# Shaping a nanobody against ribosomal protein uL22

The starting design is a 119-residue nanobody modelled against uL22, a large ribosomal subunit protein from Pelagibacter ubique. No binding was measured: every structure and effect described here comes from prediction.

Target sequence: MNKKKKINRTKVDTVRSVNNNIRSSVRKLNPILKAIVGKKVDVAIRELQFSAKRITREIRKTVSSAVANAENNNQYDIDKLIVKEAYCGKKVVMKRFRPRAKGRAAPILKPYSTITIILSEAKQMESHGSKS

Starting nanobody: QVKLQESGGGLVQPGESLTLSCAVSVRLSNIWYLGWYRQAPGKQREMVASIFGRTNTYYLDSVKGRFTVSRDNTKNTVKLQMNSLKPEDTAIYYCNAIRLTPPGDDDYWGQGTQVTVSS

Computed backbone of the complex, before any changes:
């Protein structure tokens, strides 16, 4: 059931991707995620590729997953995608069968996070006349 | 497995032109990001030009107007036309591609081709 042009035109036109298994803390992820919000996806990808950090590669892969979802929808122009939202949250890790630490039962908490990337299409970029 | 192979590098004089080619072992329609990077001795690798999606191109400021990136999906090649070459363009040039492989991607790099502009 799709397009009844009169009811709701485009408000549902966001595409998301979630990565639930990022081995990094929210503190390390947030600056990178904030830096890409609002940018066109091509700009975001170039900035993420410039960094050699493992976590930026994971963020890039999450953005790429959202682009693939948008392409499969067929209603998106991937050239016009922007990063509408990019945020992370702490993953709840309930297990702690920590191997014996040296004499003290200090918790060994390895931070895992969830990243959510939401893309939208930029406002229409109308072609002005013919296109070559 | 995706393979990238650059060609077209060489030694030229300032002001001359070269065309680099990157042969890709899979159809380009499955690749949504294609880029050219370069690395001069003692410097960090830098992006020179890229194609995102179908029409979005990017150029490093120092090469705008002189370099043109393009893709030929029928020949599975990406080209970098380099005009008005200068000694500072001397570097190893690398082809890069990102292929969508949901739920993520894979990126691939060629081995590089040397471009030398004599001073």
């Amino acid at each position: 059931m799709n397009k009844k042009k009169k009811i709701n035109r485009t408000k549902v036109d966001t595409v998301r991707s979630v990565n639930n298994n990022i081995r990094s803390s929210v503190r390390k992820l947030n600056p990178i995620l904030k830096a890409i919000v609002g940018k066109k996806v091509d700009v975001a990808i170039r900035e993420l590729q410039f960094s050699a950090k493992r976590i930026t590669r994971e963020i890039r892969k999450t953005v790429s997953s959202a682009v693939a979802n948008a392409e499969n929808n067929n209603q998106y122009d991937i050239d016009k995608l922007i990063v509408k939202e990019a945020y992370c949250g702490k993953k709840v890790v309930m297990k702690r069968f920590r191997p014996r630490a040296k004499g003290r039962a200090a918790p060994i908490l390895k931070p895992y996070s969830t990243i959510t990337i939401i893309l939208s299409e930029a406002k229409q970029m109308e072609s002005h006349g013919s296109k070559s | 497995q995706v393979k990238l192979q650059e060609s077209g590098g060489g030694l030229v004089q300032p002001g001359e032109s070269l065309t680099l080619s990157c042969a890709v072992s899979v159809r380009l329609s499955n690749i949504w990001y294609l880029g050219w990077y370069r690395q001069a001795p003692g410097k960090q690798r830098e992006m020179v030009a890229s194609i995102f999606g179908r029409t979005n191109t990017y150029y490093l400021d120092s090469v705008k107007g002189r370099f043109t990136v393009s893709r030929d999906n029928t020949k599975n090649t990406v080209k970098l036309q380099m005009n008005s070459l200068k000694p500072e363009d001397t570097a190893i040039y690398y082809c890069n591609a990102i292929r969508l492989t949901p739920p993520g991607d894979d990126d691939y790099w060629g081995q590089g081709t040397q471009v030398t502009v004599s001073s």

Residues are numbered sequentially along each chain, without an antibody numbering scheme.

The nanobody sits on a largely helical surface. In CDR1, Trp32 and Tyr33 rest on the target's Ile45, and Tyr33 hydrogen-bonds to its Gln49. In CDR2, Phe52 covers the target's Val41 and Asp42, while residues 54 to 56 hydrogen-bond to its Asp79. The binder's Met47 and Tyr58 lean on the target's Arg46. CDR3 stretches from the target's Gln49 to Ala68, with the binder's Asp105 and Asp107 forming salt bridges to Arg60.

Each trial makes one replacement in the incumbent, the best design so far, and is judged against it.

## 1. What does a larger ring do at position 52?

With F52W, predicted affinity falls. Phe52 in CDR2 lies against the target's Val41 and Asp42, and tryptophan extends that reach to Ile45, Val67 and Ile78. Meanwhile, the binder's Asn56 switches its hydrogen bond from Asp42 to Lys40, and CDR3 loses packing on Ser64 and Ala68. The larger ring may gain its contacts by unsettling the fit elsewhere.

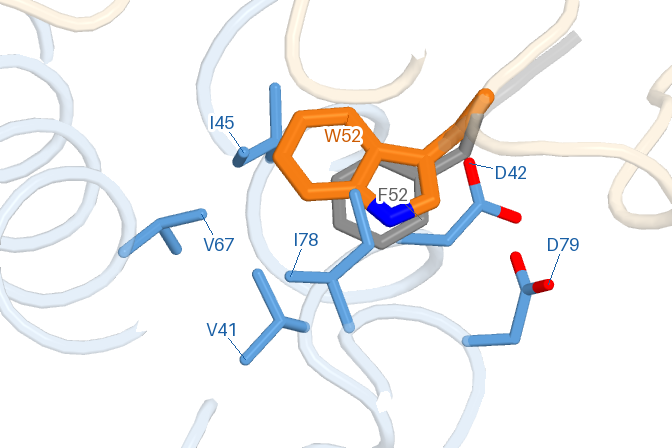
F52W beside the target's Val41, Asp42, Ile45, Val67 and Ile78, with the old side chain gray, the new one orange and target residues blue. In every panel, a dashed line is a polar contact in that particular model; the discussion ignores those that don't recur across predictions.

## 2. Can valine stand in for Asp105?

D105V is expected to hurt. Valine in this CDR3 position still touches the target's Lys61 and Ser64, but cannot make aspartate's salt bridge to Arg60 or hydrogen bond to Ser64. The binder's Ile98, Leu100 and Asp107 also lose packing, suggesting that those polar bonds help seat the whole loop.

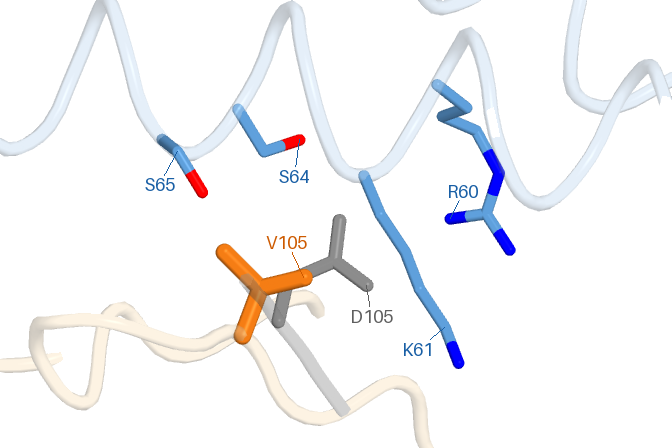
D105V with the target's Arg60, Lys61, Ser64 and Ser65.

## 3. How does a small side chain fare at position 52?

The predicted effect of F52V is negative. Valine keeps contact with the target's Asp42 but no longer reaches Val41. The binder's Tyr58 gains packing and a hydrogen bond with Asp42, which apparently do not make up for the missing ring.

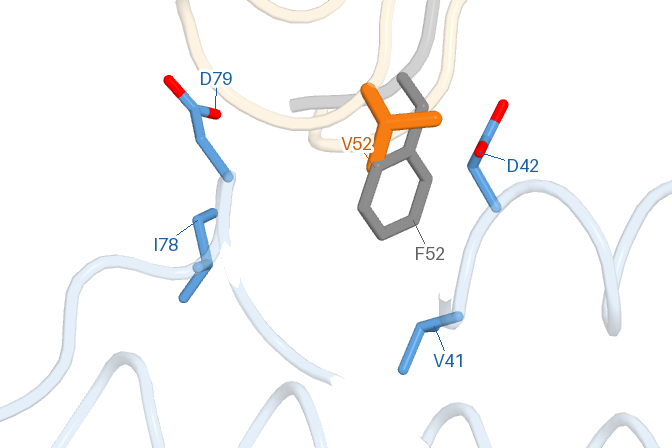
F52V near the target's Val41, Asp42, Ile78 and Asp79.

## 4. What about leucine at position 52?

Predicted affinity decreases with F52L. The model cannot place this binder reliably, so no new contacts can be read. With tryptophan and valine also behind, the surface at the target's Val41 and Asp42 seems to suit phenylalanine's particular size and flat shape.

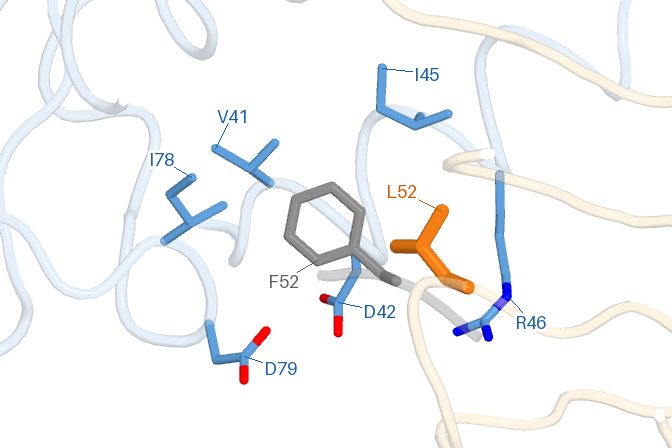
F52L among the target's Val41, Asp42, Ile45 and Arg46.

## 5. What happens when Ile98 is shortened?

I98V makes predicted affinity fall sharply. Ile98 in CDR3 rests against the target's Gln49, and with valine the docking becomes uncertain. Only one methylene group is gone, so side-chain reach may matter here, though the contacts cannot explain so large an effect.

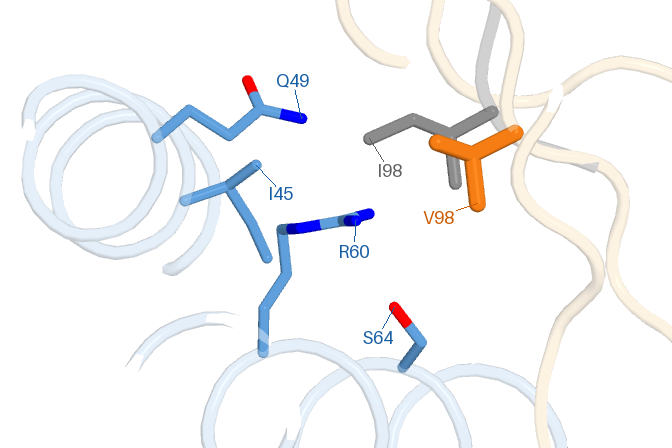
I98V with the target's Ile45, Gln49, Arg60 and Ser64.

## 6. Does position 32 need an aromatic ring?

W32Q leaves predicted affinity about the same. Tryptophan's packing on the target's Ile45 and Ser64 gives way to a hydrogen bond from glutamine to Glu71, and the binder's Leu100 picks up Val67. The exchange appears even, and the incumbent keeps Trp32.

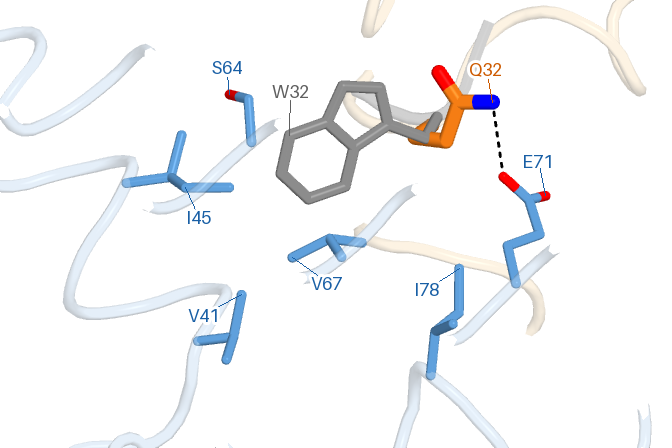
W32Q near the target's Ile45, Ser64, Val67 and Glu71.

## 7. What does asparagine do in place of Gly104?

G104N is expected to hurt. This CDR3 glycine only grazes the target's Lys61, Ser64 and Ser65, and asparagine finds no stable partner. The binder's Met47 gains contact with Phe50 and its Pro102 with Ser65, but Leu100 leaves Ala68 and Asp107 stops packing against Arg60. Glycine may allow a loop shape that a side chain disturbs.

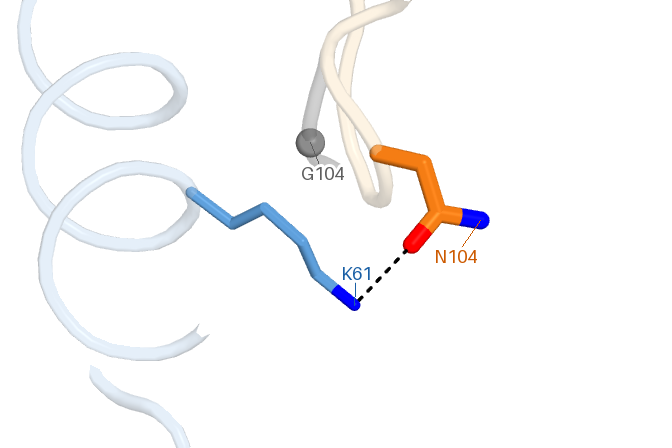
G104N beside the target's Lys61.

## 8. How does a negative charge fare at position 32?

The predicted effect of W32D is strongly negative. Trp32 lies on the target's Ile45 and Ser64, whereas the aspartate variant has no dependable placement. Since glutamine is tolerated, losing the ring is unlikely to be the whole cause. A short, charged side chain may be poorly suited to nonpolar neighbours and the target's acidic Glu71.

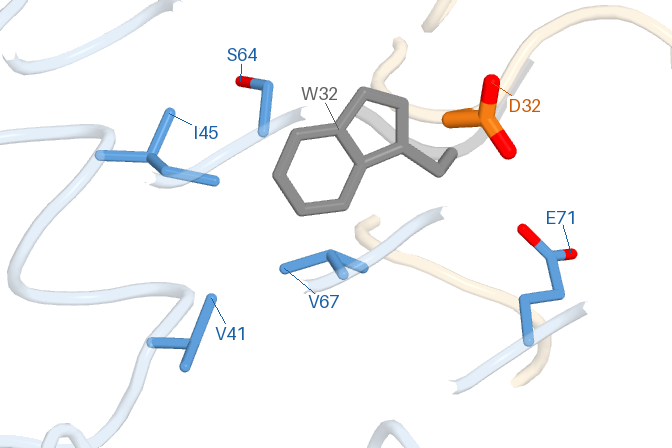
W32D with the target's Ile45, Ser64, Val67 and Glu71.

## 9. What follows from exchanging Tyr33 for leucine?

Predicted affinity rises with Y33L, which becomes the incumbent. Leucine gives up tyrosine's packing and hydrogen bond with the target's Gln49, keeps Ile45 and adds Arg46. The binder shifts: its Ile31 meets Glu71, Phe52 meets Ile78, and Leu100 trades Ala68 for Ile45, while Asp105 and Asp107 lose packing on Lys61 and Arg60 respectively. The smaller side chain probably lets the binder settle better onto the target's nonpolar patch.

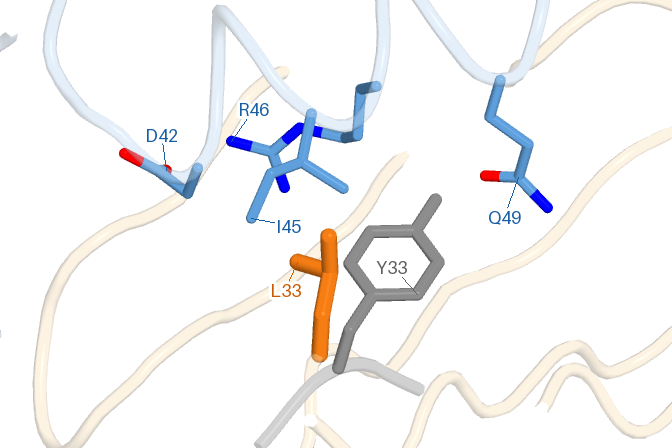
Y33L among the target's Asp42, Ile45, Arg46 and Gln49.

## 10. Can a ring take the place of Asp107?

With D107F, predicted affinity decreases. In the incumbent, this CDR3 aspartate hydrogen-bonds to the target's Gln49 and forms a salt bridge with Arg60. Phenylalanine touches both but can make neither bond. The binder's Pro102 gains contact with Ser65, but Asn96 loses its hydrogen bond to Gln49 and Asp105 its packing on Ser64. This polar corner seems to want a polar partner.

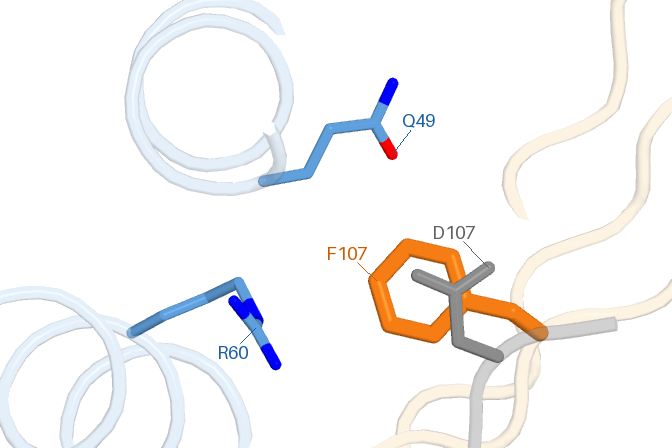
D107F beside the target's Gln49 and Arg60.

## 11. What about arginine at position 104?

G104R has a negative predicted effect. Like asparagine, arginine makes no lasting contact with the target, and the binder's Asp105 shifts its packing from Ser64 to Arg60. Repulsion from the target's Lys61 is possible, but a preference for glycine in the loop would account for both replacements.

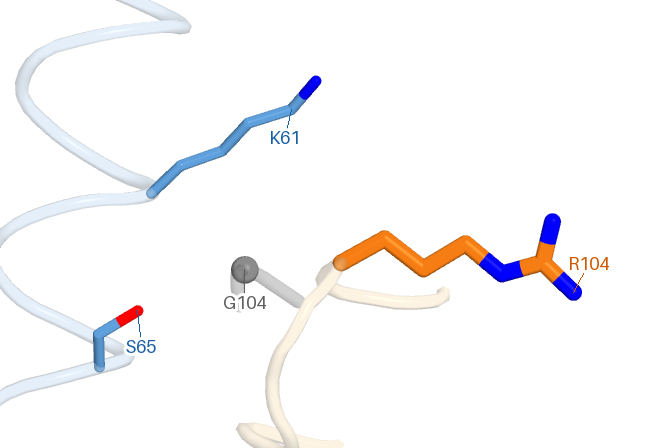
G104R near the target's Lys61 and Ser65.

## 12. What changes when Pro103 becomes serine?

P103S is expected to help, and it joins Y33L in the incumbent. The backbone of Pro103 hydrogen-bonds to the target's Ser65. Serine only brushes that residue, and the bond passes to the backbone of the binder's Pro102. Removing one of two consecutive prolines may let CDR3 lie more comfortably along the helix, though the contacts alone do not explain the gain.

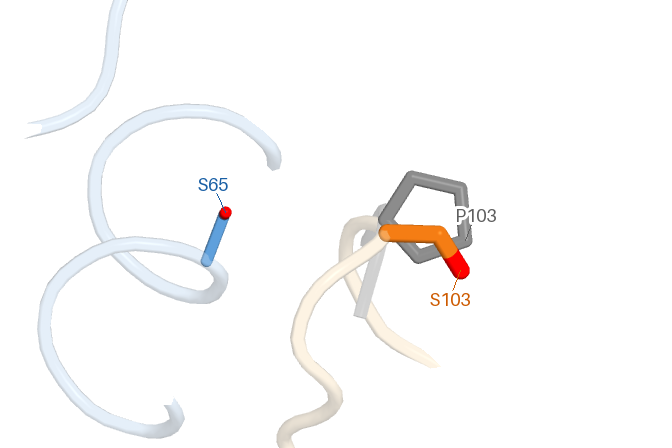
P103S beside the target's Ser65.

## 13. How much depends on the bulk of Ile31?

Predicted affinity is essentially unchanged by I31A. Isoleucine in this CDR1 position touches the target's Val67, Glu71 and Ile78, while alanine retains only Glu71. The lost packing seems to contribute little, and the incumbent keeps Ile31.

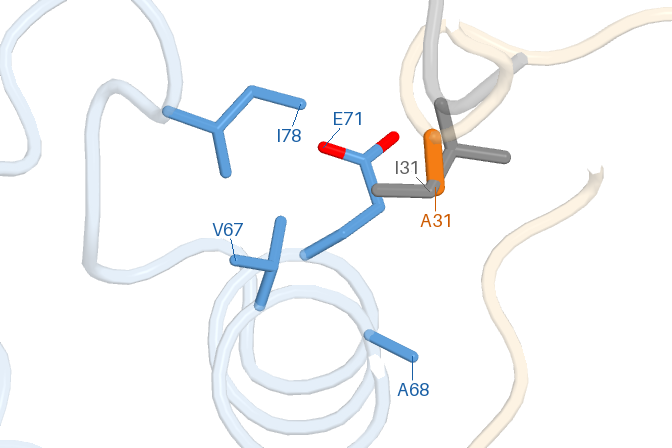
I31A with the target's Val67, Ala68, Glu71 and Ile78.

## 14. Is there room for arginine at position 53?

G53R causes a large decrease in predicted affinity. Gly53 in CDR2 makes only glancing contact with the target's Ile78 and Asp79. Arginine lies against Ile78 without forming a salt bridge to Asp79. The binder's Trp32 gains Val67, but Ile31 loses Val67 and Glu71, and Leu33 loses Ile45. The added bulk probably pushes CDR1 out of place.

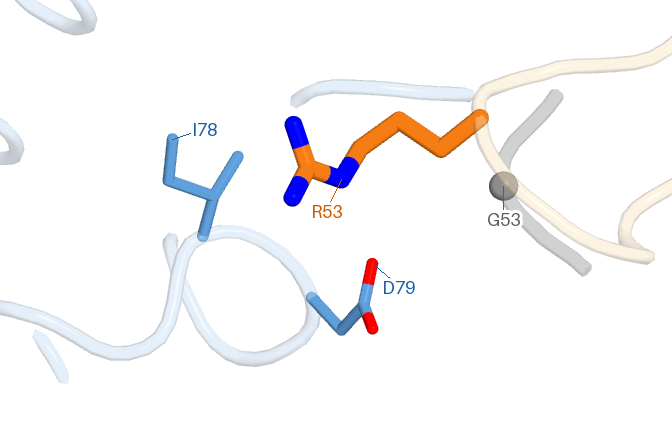
G53R near the target's Ile78 and Asp79, with the old binder laid onto the new pose.

## 15. Does the hydroxyl of Thr101 matter?

T101V makes predicted affinity fall. This CDR3 threonine skims the target's Ser64, Ser65 and Ala68, and the similarly shaped valine skims only Ser64. The binder's Leu33 also loses contact with Arg46. The hydroxyl may favor the loop's shape or its exposure to water, but these faint contacts leave the cause open.

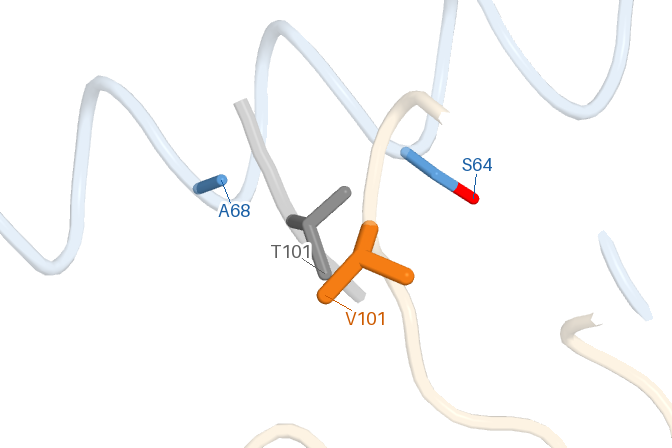
T101V beside the target's Ser64 and Ala68.

## 16. What does moving the branch at position 98 do?

Predicted affinity increases with I98L, making it the new incumbent. Isoleucine rests on the target's Gln49, whereas leucine lies against Arg60. The gain comes even though the binder's Asp107 loses its salt bridge to Arg60 and Asn56 its hydrogen bond to Asp42. Leucine branches farther from the backbone and may fit arginine's long side chain better. That reading agrees with the shorter valine's result, though valine was tried in the starting design.

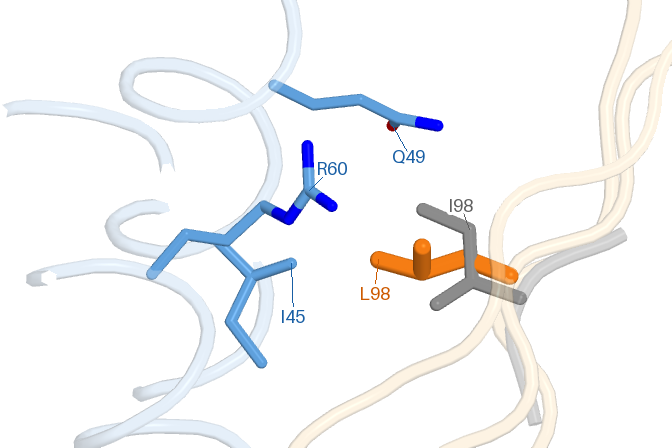
I98L with the target's Ile45, Gln49 and Arg60.

## What does this target want from a binder?

The best design overall carries Y33L/I98L/P103S. Its predicted affinity is far above that of the start, and its interface is modelled with confidence.

Final nanobody: QVKLQESGGGLVQPGESLTLSCAVSVRLSNIWLLGWYRQAPGKQREMVASIFGRTNTYYLDSVKGRFTVSRDNTKNTVKLQMNSLKPEDTAIYYCNALRLTPSGDDDYWGQGTQVTVSS

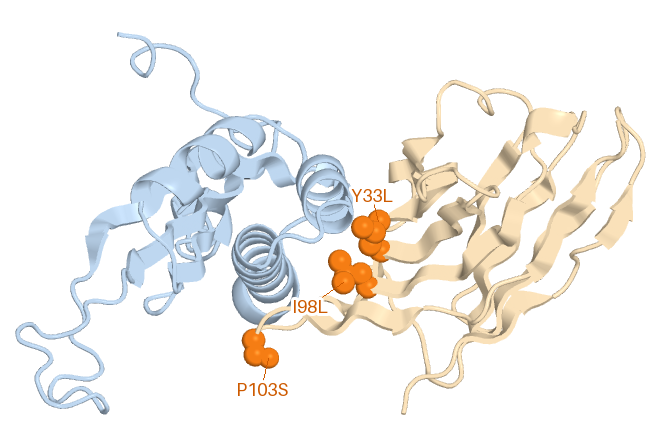
The whole final complex, with the target pale blue, the binder pale orange and side chains that differ from the start as orange spheres.

The predictions favor well-fitted nonpolar side chains at the centre. The binder's Phe52 covers the target's Val41, Asp42 and Ile78, Leu33 lies on Ile45 and Arg46, and Leu98 rests against Arg60. Leu100, never varied, adds packing on Ile45, Ser64 and Val67. Shape seems to count for more than sheer bulk.

Around that centre, they favor polar partners. The binder's Asp105 bonds to the target's Arg60 and Ser64, and aspartate is preferred to phenylalanine at 107, although its salt bridge is absent from the final model. Other hydrogen bonds, whose value is untested, join CDR2 to Lys40, Arg46 and Asp79, and the binder's Tyr37 and Asn96 to Gln49.

In the loops, the predictions favor glycine at 53 and 104, threonine at 101 and serine over proline at 103, while tolerating alanine at 31 and glutamine at 32. They disfavor exchanging Phe52 for tryptophan, leucine or valine, and putting nonpolar side chains at 105 or 107. The replacements expected to hurt most are aspartate at 32, arginine at 53 and valine at 98.